Substitutions in a minibinder against THEM4

A phenylalanine on one of the strands of human acyl-coenzyme A thioesterase THEM4 is the landmark of this site. Beside it lie a methionine, a leucine and several threonines, with charged residues around the rim. A 69-residue minibinder covers this surface with a helix and a strand. All structures and outcomes here are computed predictions, not measurements.

The target sequence is: MSDGTAGTRTRTVTWGDFREGVAAAKSLSGLEYLRAIVRGEVPGAPIAALMGFAPVEVSEGRAVFVVEPAEYHYNPIGTVHGGLAATLLDSALGCAVHSTLPVGAGYTTLELHVNMVRAISQDTGKLTCTGEVIHVGGRVATAQARLTDADGKLYAHGTTTCMVFRPPGPGGRE

The starting binder is: GPDVLSEADLQYFRDAYREAAEHIRRERSGLTPKTLRLASVFIYFADGDTYEVTIEYADGEVTATGRRV

Co-folded model of the target and the binder:
């Protein structure tokens, strides 16, 4: 019997080199870049590979991620760790903002606010996280996101505040 | 290009970060310049080069540096 590890779980994860993503982003609008990730043409975020979630749809001001909850998402007492929901929300929120930005523009997250509404387990099934911008100004953007199942039940929701920065014009910022 | 970001770019980032930090302070009761602390690192493309920007809001002040990577 080679089953000395019957209680042990194993999962193999691979991810692309983030530097390829940085290089690609240099010449793409936010929307073009995110769509390239969805199509598998550019590596996605390593944390998405590690946690097993992926973007499936991006349009201007909107980003959709999916995950299948599994045992390896569990906290030590047998429910999905709130950190999975928080990471999905952060990803959808940031990508919704990013999808509105032109080539050379970027953003960084300053605040992530998350409300946990309903417990998640491996029996919950596929979850969808949808992020949508609320407002994108010259320097500040806000967005909201919801994590729902196939029946539309709400599991978590959140908001973000991001700094947005834009490239200078051809002659500089003047 | 240059090994460090121009002062014009750094001032732009400090102004933008301050504006975003002040937005958060207005939306969250109980936050003051002394109690709100923020820090970010991000990538910025300028003049065909890639820069890593490090920026912090602390004690009501914003500091920023940017180096070519």
């Amino acid at each position: 019997m080679s089953d000395g590890t019957a209680g042990t779980r194993t999962r193999t994860v691979t991810w692309g080199d983030f530097r390829e993503g940085v290089a690609a982003a240099k010449s793409l609008s936010g929307l073009e870049y995110l769509r390239a990730i969805v199509r598998g043409e550019v590596p996605g975020a390593p944390i998405a590979a590690l946690m097993g979630f992926a973007p499936v749809e991006v349009s201007e001001g909107r980003a959709v991620f999916v995950v299948e909850p599994a045992e390896y998402h569990y906290n030590p007492i047998g429910t999905v760790h709130g950190g999975l929901a928080a990471t999905l929300l952060d990803s959808a929120l940031g990508c919704a903002v990013h999808s509105t930005l032109p080539v050379g523009a970027g953003y960084t997250t300053l605040e992530l606010h998350v409300n946990m509404v309903r417990a998640i387990s491996q029996d919950t099934g596929k979850l969808t996280c949808t992020g949508e911008v609320i407002h994108v100004g010259g320097r500040v953007a806000t967005a909201q996101a919801r994590l729902t199942d196939a029946d539309g039940k709400l599991y978590a929701h959140g908001t973000t505040t991001c700094m947005v920065f834009r490239p200078p014009g051809p002659g500089g910022r003047e | 290009g240059p090994d460090v970001l121009s002062e014009a770019d750094l001032q732009y980032f400090r102004d933008a970060y301050r504006e975003a930090a002040e937005h958060i302070r207005r939306e969250r009761s109980g936050l003051t310049p002394k109690t709100l602390r923020l820090a970010s690192v991000f990538i910025y493309f300028a003049d065909g080069d890639t820069y890593e920007v490090t920026i912090e809001y602390a004690d009501g002040e914003v500091t920023a540096t940017g180096r070519r990577v």

Each trial alters the baseline, meaning the best design so far, and is compared with it. Substitutions are always in the binder.

1. I24R changes a helix isoleucine that rests against the target's L110, E111 and T161. In the model, it greatly impairs binding. The arginine forms a salt bridge with E111 but gives up L110 and T161. Elsewhere, binder H23 loses target T142, and binder Y12 and Y44 lose target R173. The new charge pair seems a poor exchange for a branched hydrocarbon seated against the sheet.

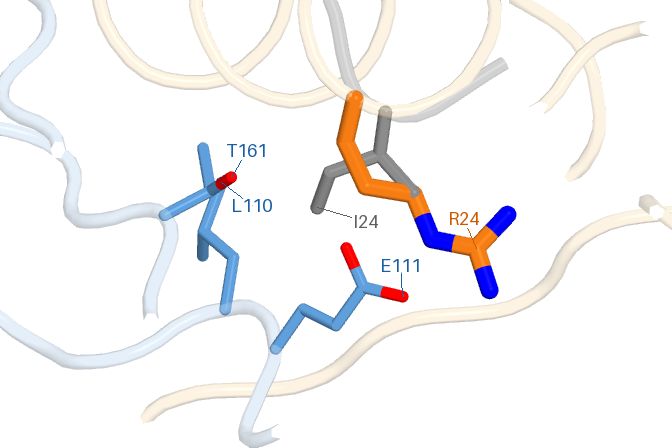
I24R beside target L110, E111 and T161, with the old side chain in gray, the new one in orange and target residues in blue. In every panel, a dashed line is a polar contact in that particular model; some don't hold up in repeat predictions, and the text doesn't count them.

2. F42V shrinks a residue on the binder's first strand whose ring lies against target T108, M163 and F165. With valine here, the complex is predicted to be far more loosely bound. The binder cannot be placed with confidence, so there are no new contacts to read. Valine suits a strand, but it is probably too short to span the same surface.

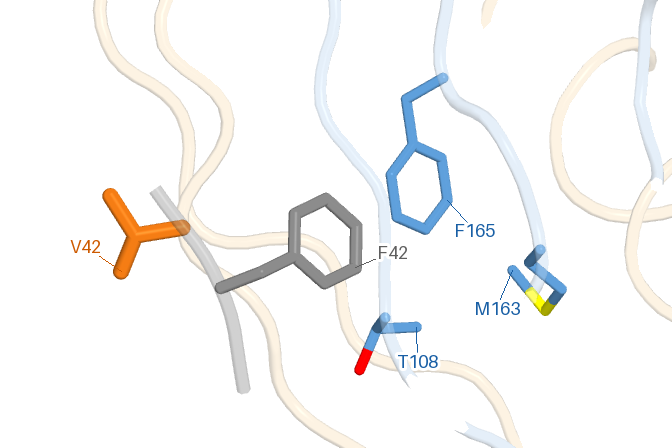
F42V with target T108, M163 and F165.

3. Y12D replaces a helix tyrosine that leans on target F165 and R173 and hydrogen bonds to the backbone of R166. Carrying the aspartate, the binder is expected to bind much worse than the baseline. No reliable pose emerges. An acid might look attractive near arginines, but this short one presumably offers neither the ring's flat surface nor the reach to that backbone.

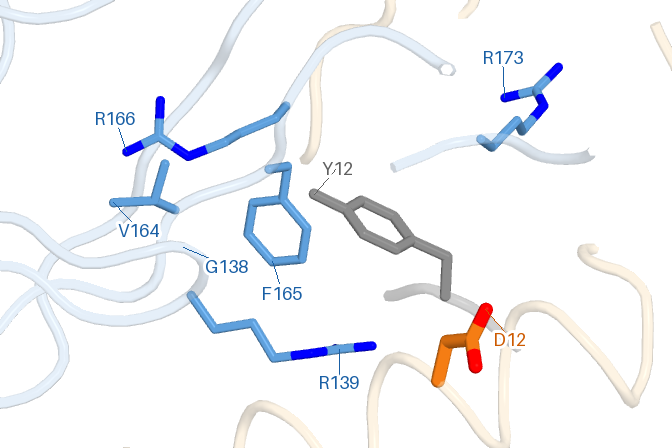
Y12D among target residues including F165, R166 and R173.

4. E19Q neutralizes a helix glutamate that lies along target R139 and V140 and makes a salt bridge with R139. The substitution appears to weaken predicted binding severely, and the docking becomes uncertain. Since glutamine has nearly the same size and shape, the negative charge is the likely missing ingredient.

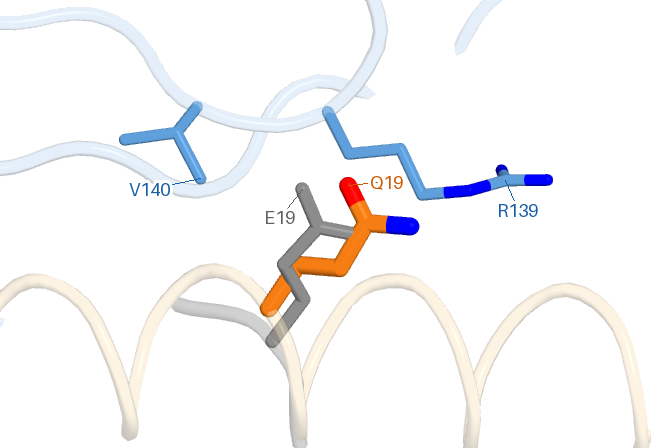
E19Q with target R139 and V140.

5. Y17F removes the hydroxyl from a helix tyrosine in contact with target L110 and M163. Without it, the modeled complex seems much less tightly bound, and no trustworthy arrangement is found. The contacts do not explain this, as the tyrosine shows no hydrogen bond to the target. The hydroxyl may serve the binder's own fold, but that is conjecture.

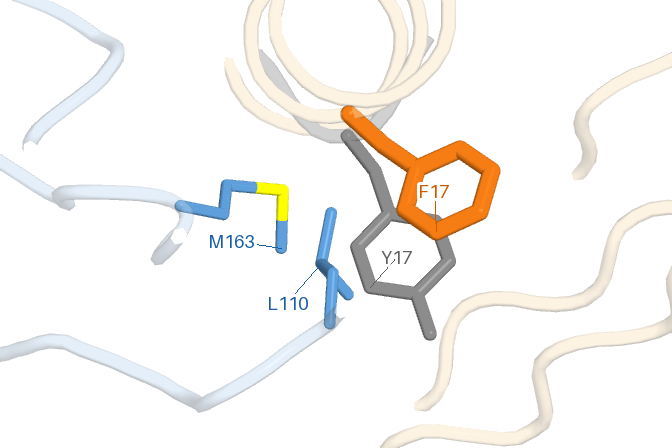
Y17F with target L110 and M163.

6. R37N alters a loop arginine that has no lasting contact with the target. Relative to the baseline, this binder is improved in predicted binding, and R37N is carried forward. The asparagine makes no lasting contact either. Any benefit is presumably indirect, perhaps through loop geometry or the removal of a positive charge.

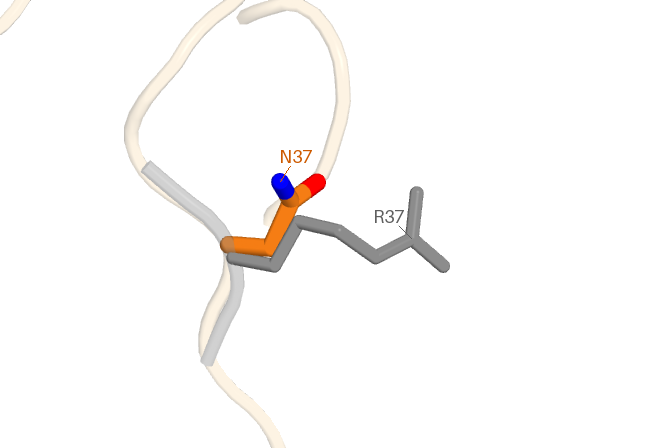
R37N, with no target residue near enough to be drawn.

7. Y17I/I24E changes two helix residues, the tyrosine against target L110 and M163 and the isoleucine against L110, E111 and T161. Together they appear to impair modeled binding heavily, leaving no dependable pose. Either could be responsible: isoleucine lacks the tyrosine's ring and hydroxyl, while glutamate would bring negative charge to L110 and the like-charged E111. The baseline keeps both original residues.

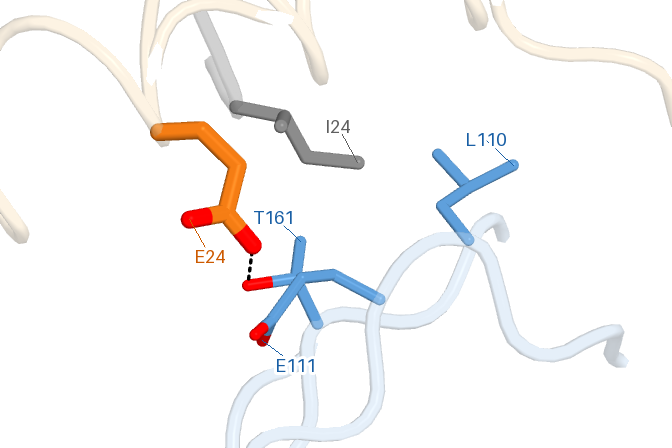
The I24E substitution of this pair, with target L110, E111 and T161.

8. F13Y/R28P adds a hydroxyl to a helix ring that touches target F165, and replaces a loop arginine that is salt-bridged to target E111. With both, the complex is predicted to be far looser, and the binder's position is left in doubt. Proline cannot form the salt bridge and constrains the backbone, while the hydroxyl might sit badly in nonpolar surroundings. The trial cannot separate these effects.

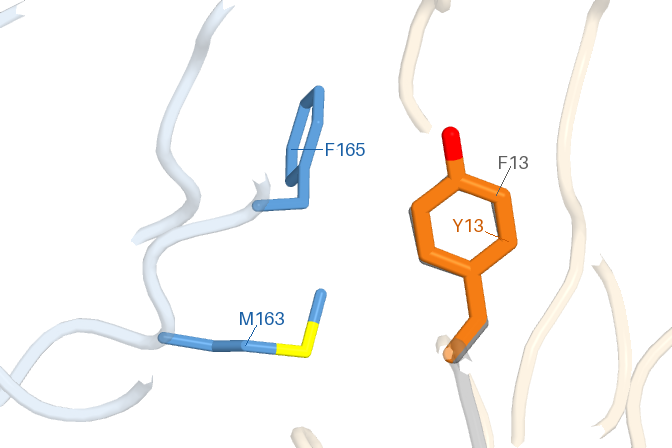
The F13Y substitution of this pair, with target M163 and F165.

9. H23F/T32S replaces a helix histidine, which in this baseline contacts target V140, and a loop threonine with no persistent target contact. Carrying the pair, the binder is predicted to bind better, and both substitutions join the baseline. F23 extends across V140, T142 and T161, while S32 stays off the interface. A nonpolar ring suits the methyl groups of valine and threonine, which makes H23F a plausible contributor, although neither change is tested alone.

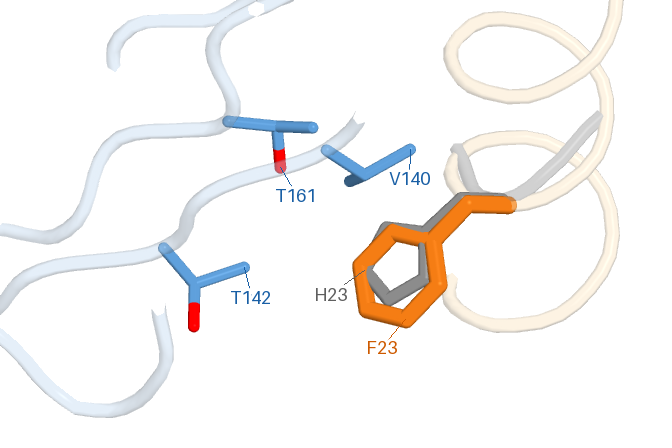
The H23F substitution of this pair, with target V140, T142 and T161.

10. I43L rearranges the branching of a strand residue that only grazes target V22 and F165. The modeled effect is to impair binding. Leucine actually settles more firmly against V22, so added contact is no guarantee of improvement. Isoleucine's branch near the backbone favors strands, and it may better support the neighboring binder residues F42 and Y44.

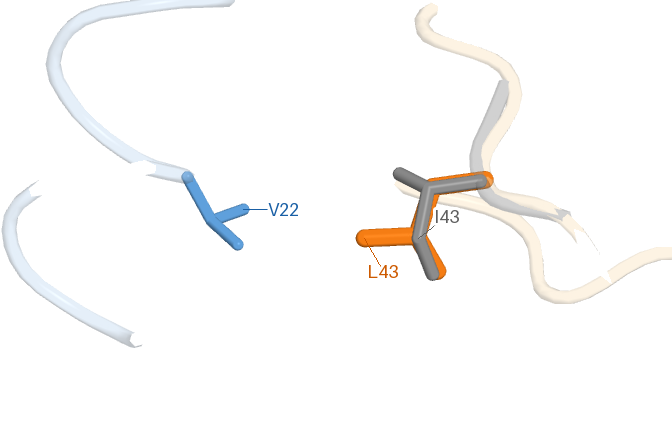
I43L with target V22.

11. S40N enlarges a strand serine that sits against target T108. With asparagine, the predicted complex seems about as tightly bound as before, and the baseline keeps serine. N40 retains the contact and adds hydrogen bonds to T108 and the backbone of T109. Such bonds may only repay the cost of taking polar groups out of water.

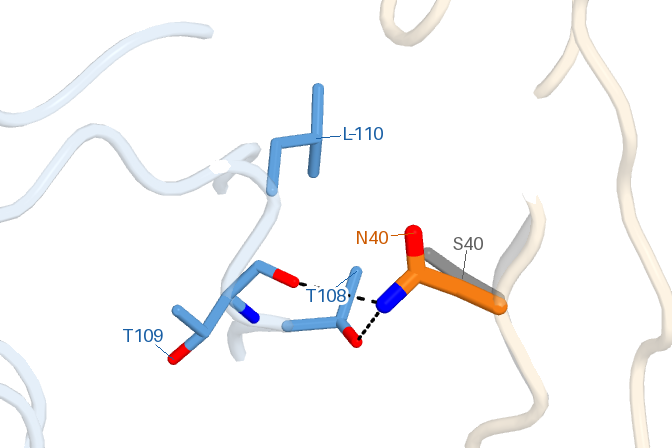
S40N with target T108, T109 and L110.

12. R25L replaces a helix arginine that does not consistently reach the target. The resulting binder is improved in computed binding, and R25L enters the baseline. Leucine does not engage the target either, so the contacts offer no explanation. It might steady the helix just beyond binder F23 and I24, or, as with R37N, shedding a positive charge might help.

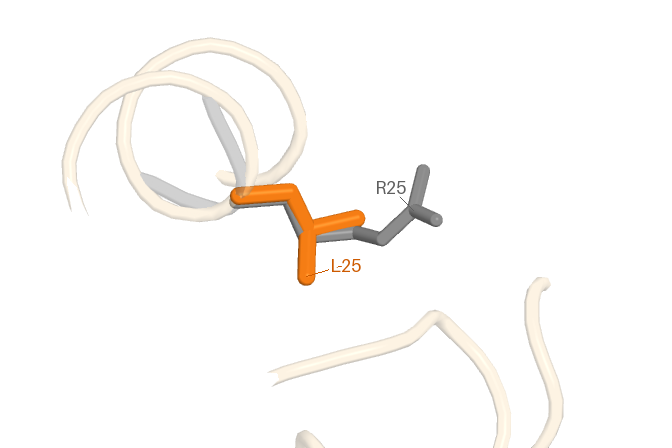
R25L, with no target residue within drawing range.

13. A21F puts a large ring in place of a helix alanine that just brushes target L110. Here the model indicates a large loss of binding. The phenylalanine still only brushes L110, while binder E19 loses target V140 and binder S40 loses target T108. The extra bulk probably shifts the binder's helix and strand without finding useful surface of its own.

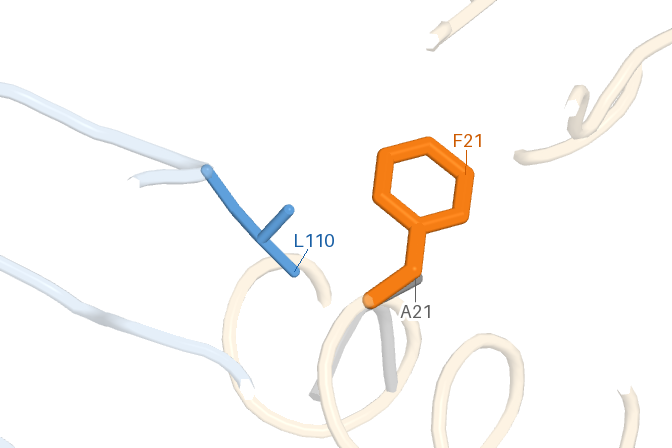
A21F with target L110.

14. A16Y/D49E enlarges a helix alanine tucked against target R139 and M163, and lengthens an aspartate on the second strand that skims target K26. With these changes, the predicted complex is much more loosely bound. Y16 touches the same residues as the alanine, and E49 still only skims K26. Binder S40 gains a hydrogen bond to target T108, but binder E19 loses target V140. Crowding by the tyrosine is a reasonable suspicion, though a role for D49E cannot be excluded.

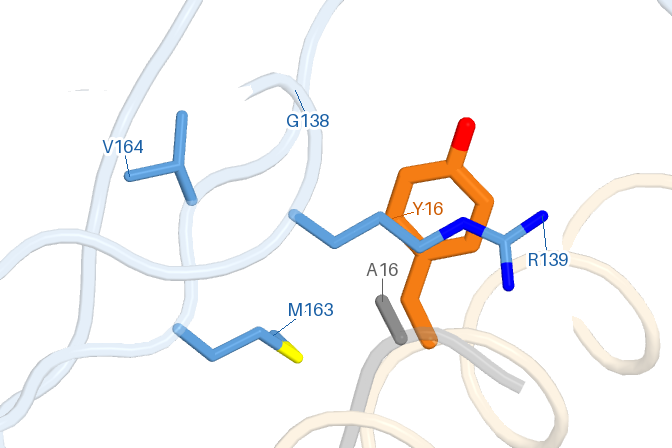
The A16Y substitution of this pair, with target G138, R139, M163 and V164.

15. F13V trims the helix phenylalanine that meets target F165. Carrying valine, the binder is expected to bind worse than the baseline. V13 loses F165 and makes only glancing contact with target M163. Binder Y12 gains side contact with target R166, and binder Y44 with P167, but these adjustments apparently do not make up for the missing ring.

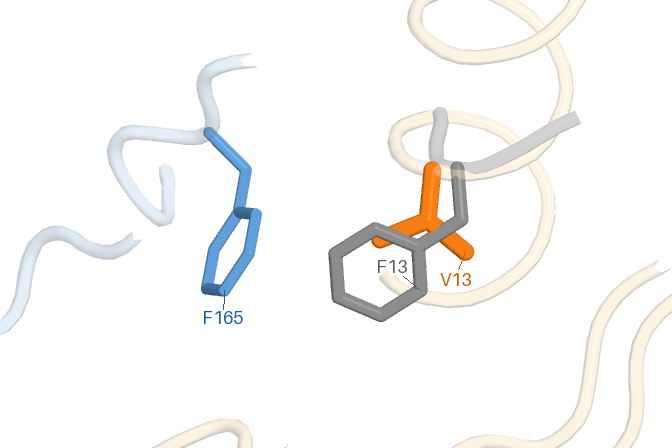
F13V with target F165.

16. F13A cuts the same ring, the partner of target F165, back to a methyl group. This appears to reduce modeled binding sharply. Alanine does touch F165, but the surroundings rearrange: binder Y12 gains contacts with target R139, R166 and P167, while binder D9, Y12 and Y44 all lose target R173. Taken with F13V, this suggests that the ring's volume helps hold this end of the interface in position, beyond simply touching F165.

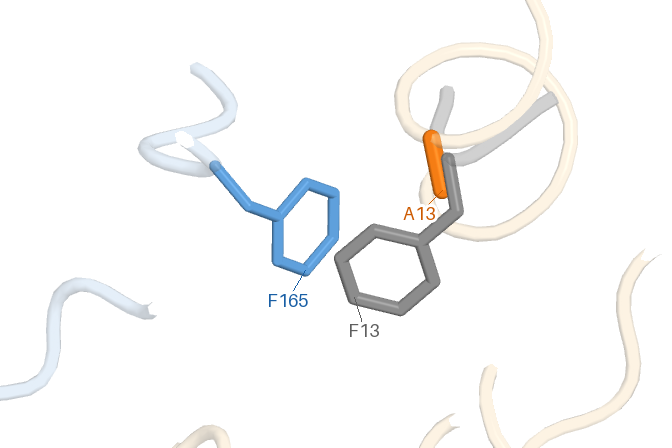
F13A with target F165.

17. A8V enlarges a helix alanine at the fringe of target R173. With valine, the complex seems about equally tight in the prediction, and alanine stays in the baseline. V8 has no sustained target contact. The position is probably peripheral enough for a modest change in size to matter little.

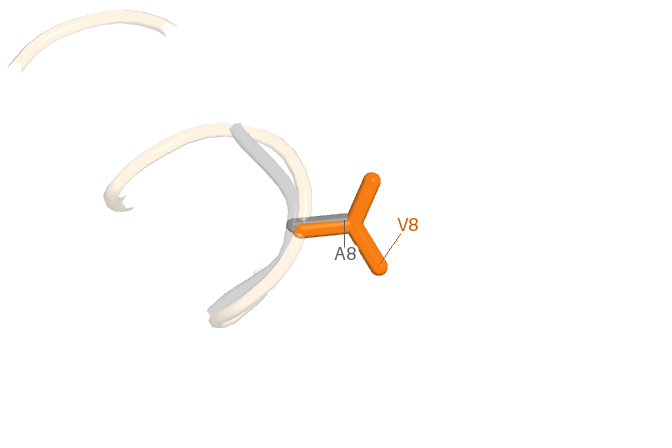
A8V, with no target residue close enough to show.

18. D9E adds a methylene to the helix aspartate that forms a salt bridge with target R173. This binder is impaired in predicted binding relative to the baseline. Glutamate keeps the bridge and lies along R173, which also gains contacts with binder P2, A46 and D47. However, R173 loses its contact with binder Y12 and its hydrogen bond to binder Y44. The longer acid seems to hold the arginine in a less useful place.

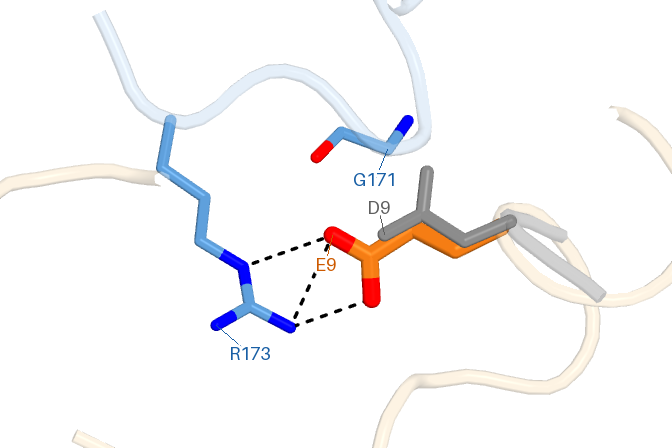
D9E with target G171 and R173.

The best design overall is the baseline established in trial 12, carrying H23F/R25L/T32S/R37N. It is predicted to bind far better than the starting binder, and its interface is modeled with confidence. Of the four changed residues, only F23 is in steady contact with the target.

The final binder is: GPDVLSEADLQYFRDAYREAAEFILRERSGLSPKTLNLASVFIYFADGDTYEVTIEYADGEVTATGRRV

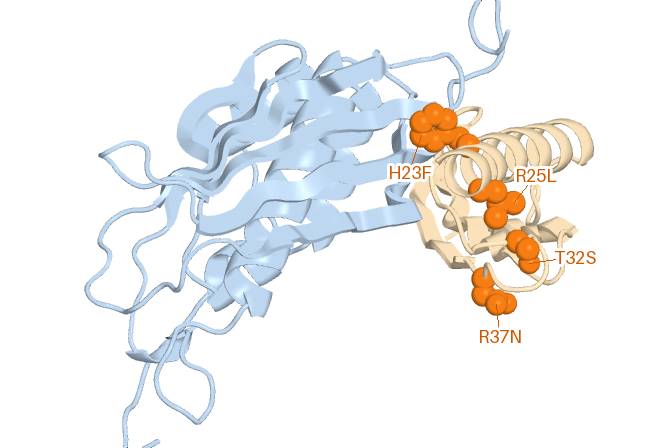
The final complex, with the target in pale blue, the binder in pale orange and side chains that differ from the start as orange spheres.

On this target, the predictions favor an aromatic cover over the largely nonpolar strip formed by F165, M163 and L110. Binder Y12, F13 and F42 surround F165, and smaller replacements fare poorly at each. Binder Y17 lies over L110 and M163 and appears to need its hydroxyl. Further along, the favored arrangement has the branched, nonpolar I24 against target L110 and T161, with F23 over target V140, T142 and T161, though F23 is tested only alongside T32S. Small residues seem to suit binder position 21 and possibly 16, and isoleucine is preferred to leucine at 43.

At the rim, the predictions favor acids facing the target's arginines: binder E19 for R139, and the short D9 for R173, with binder Y12 and Y44 also holding R173. The best design retains binder R28 against target E111, and binder F45 against target V22, A25 and K26, although neither is tested on its own. Away from the interface, replacing the binder's arginines at 25 and 37 is favored for reasons the contacts leave open. The changes to avoid are shrinking the central rings, putting charge at binder position 24, neutralizing E19 and adding bulk at 21. An extra hydrogen bond or salt bridge need not improve predicted binding, especially when it displaces existing contacts.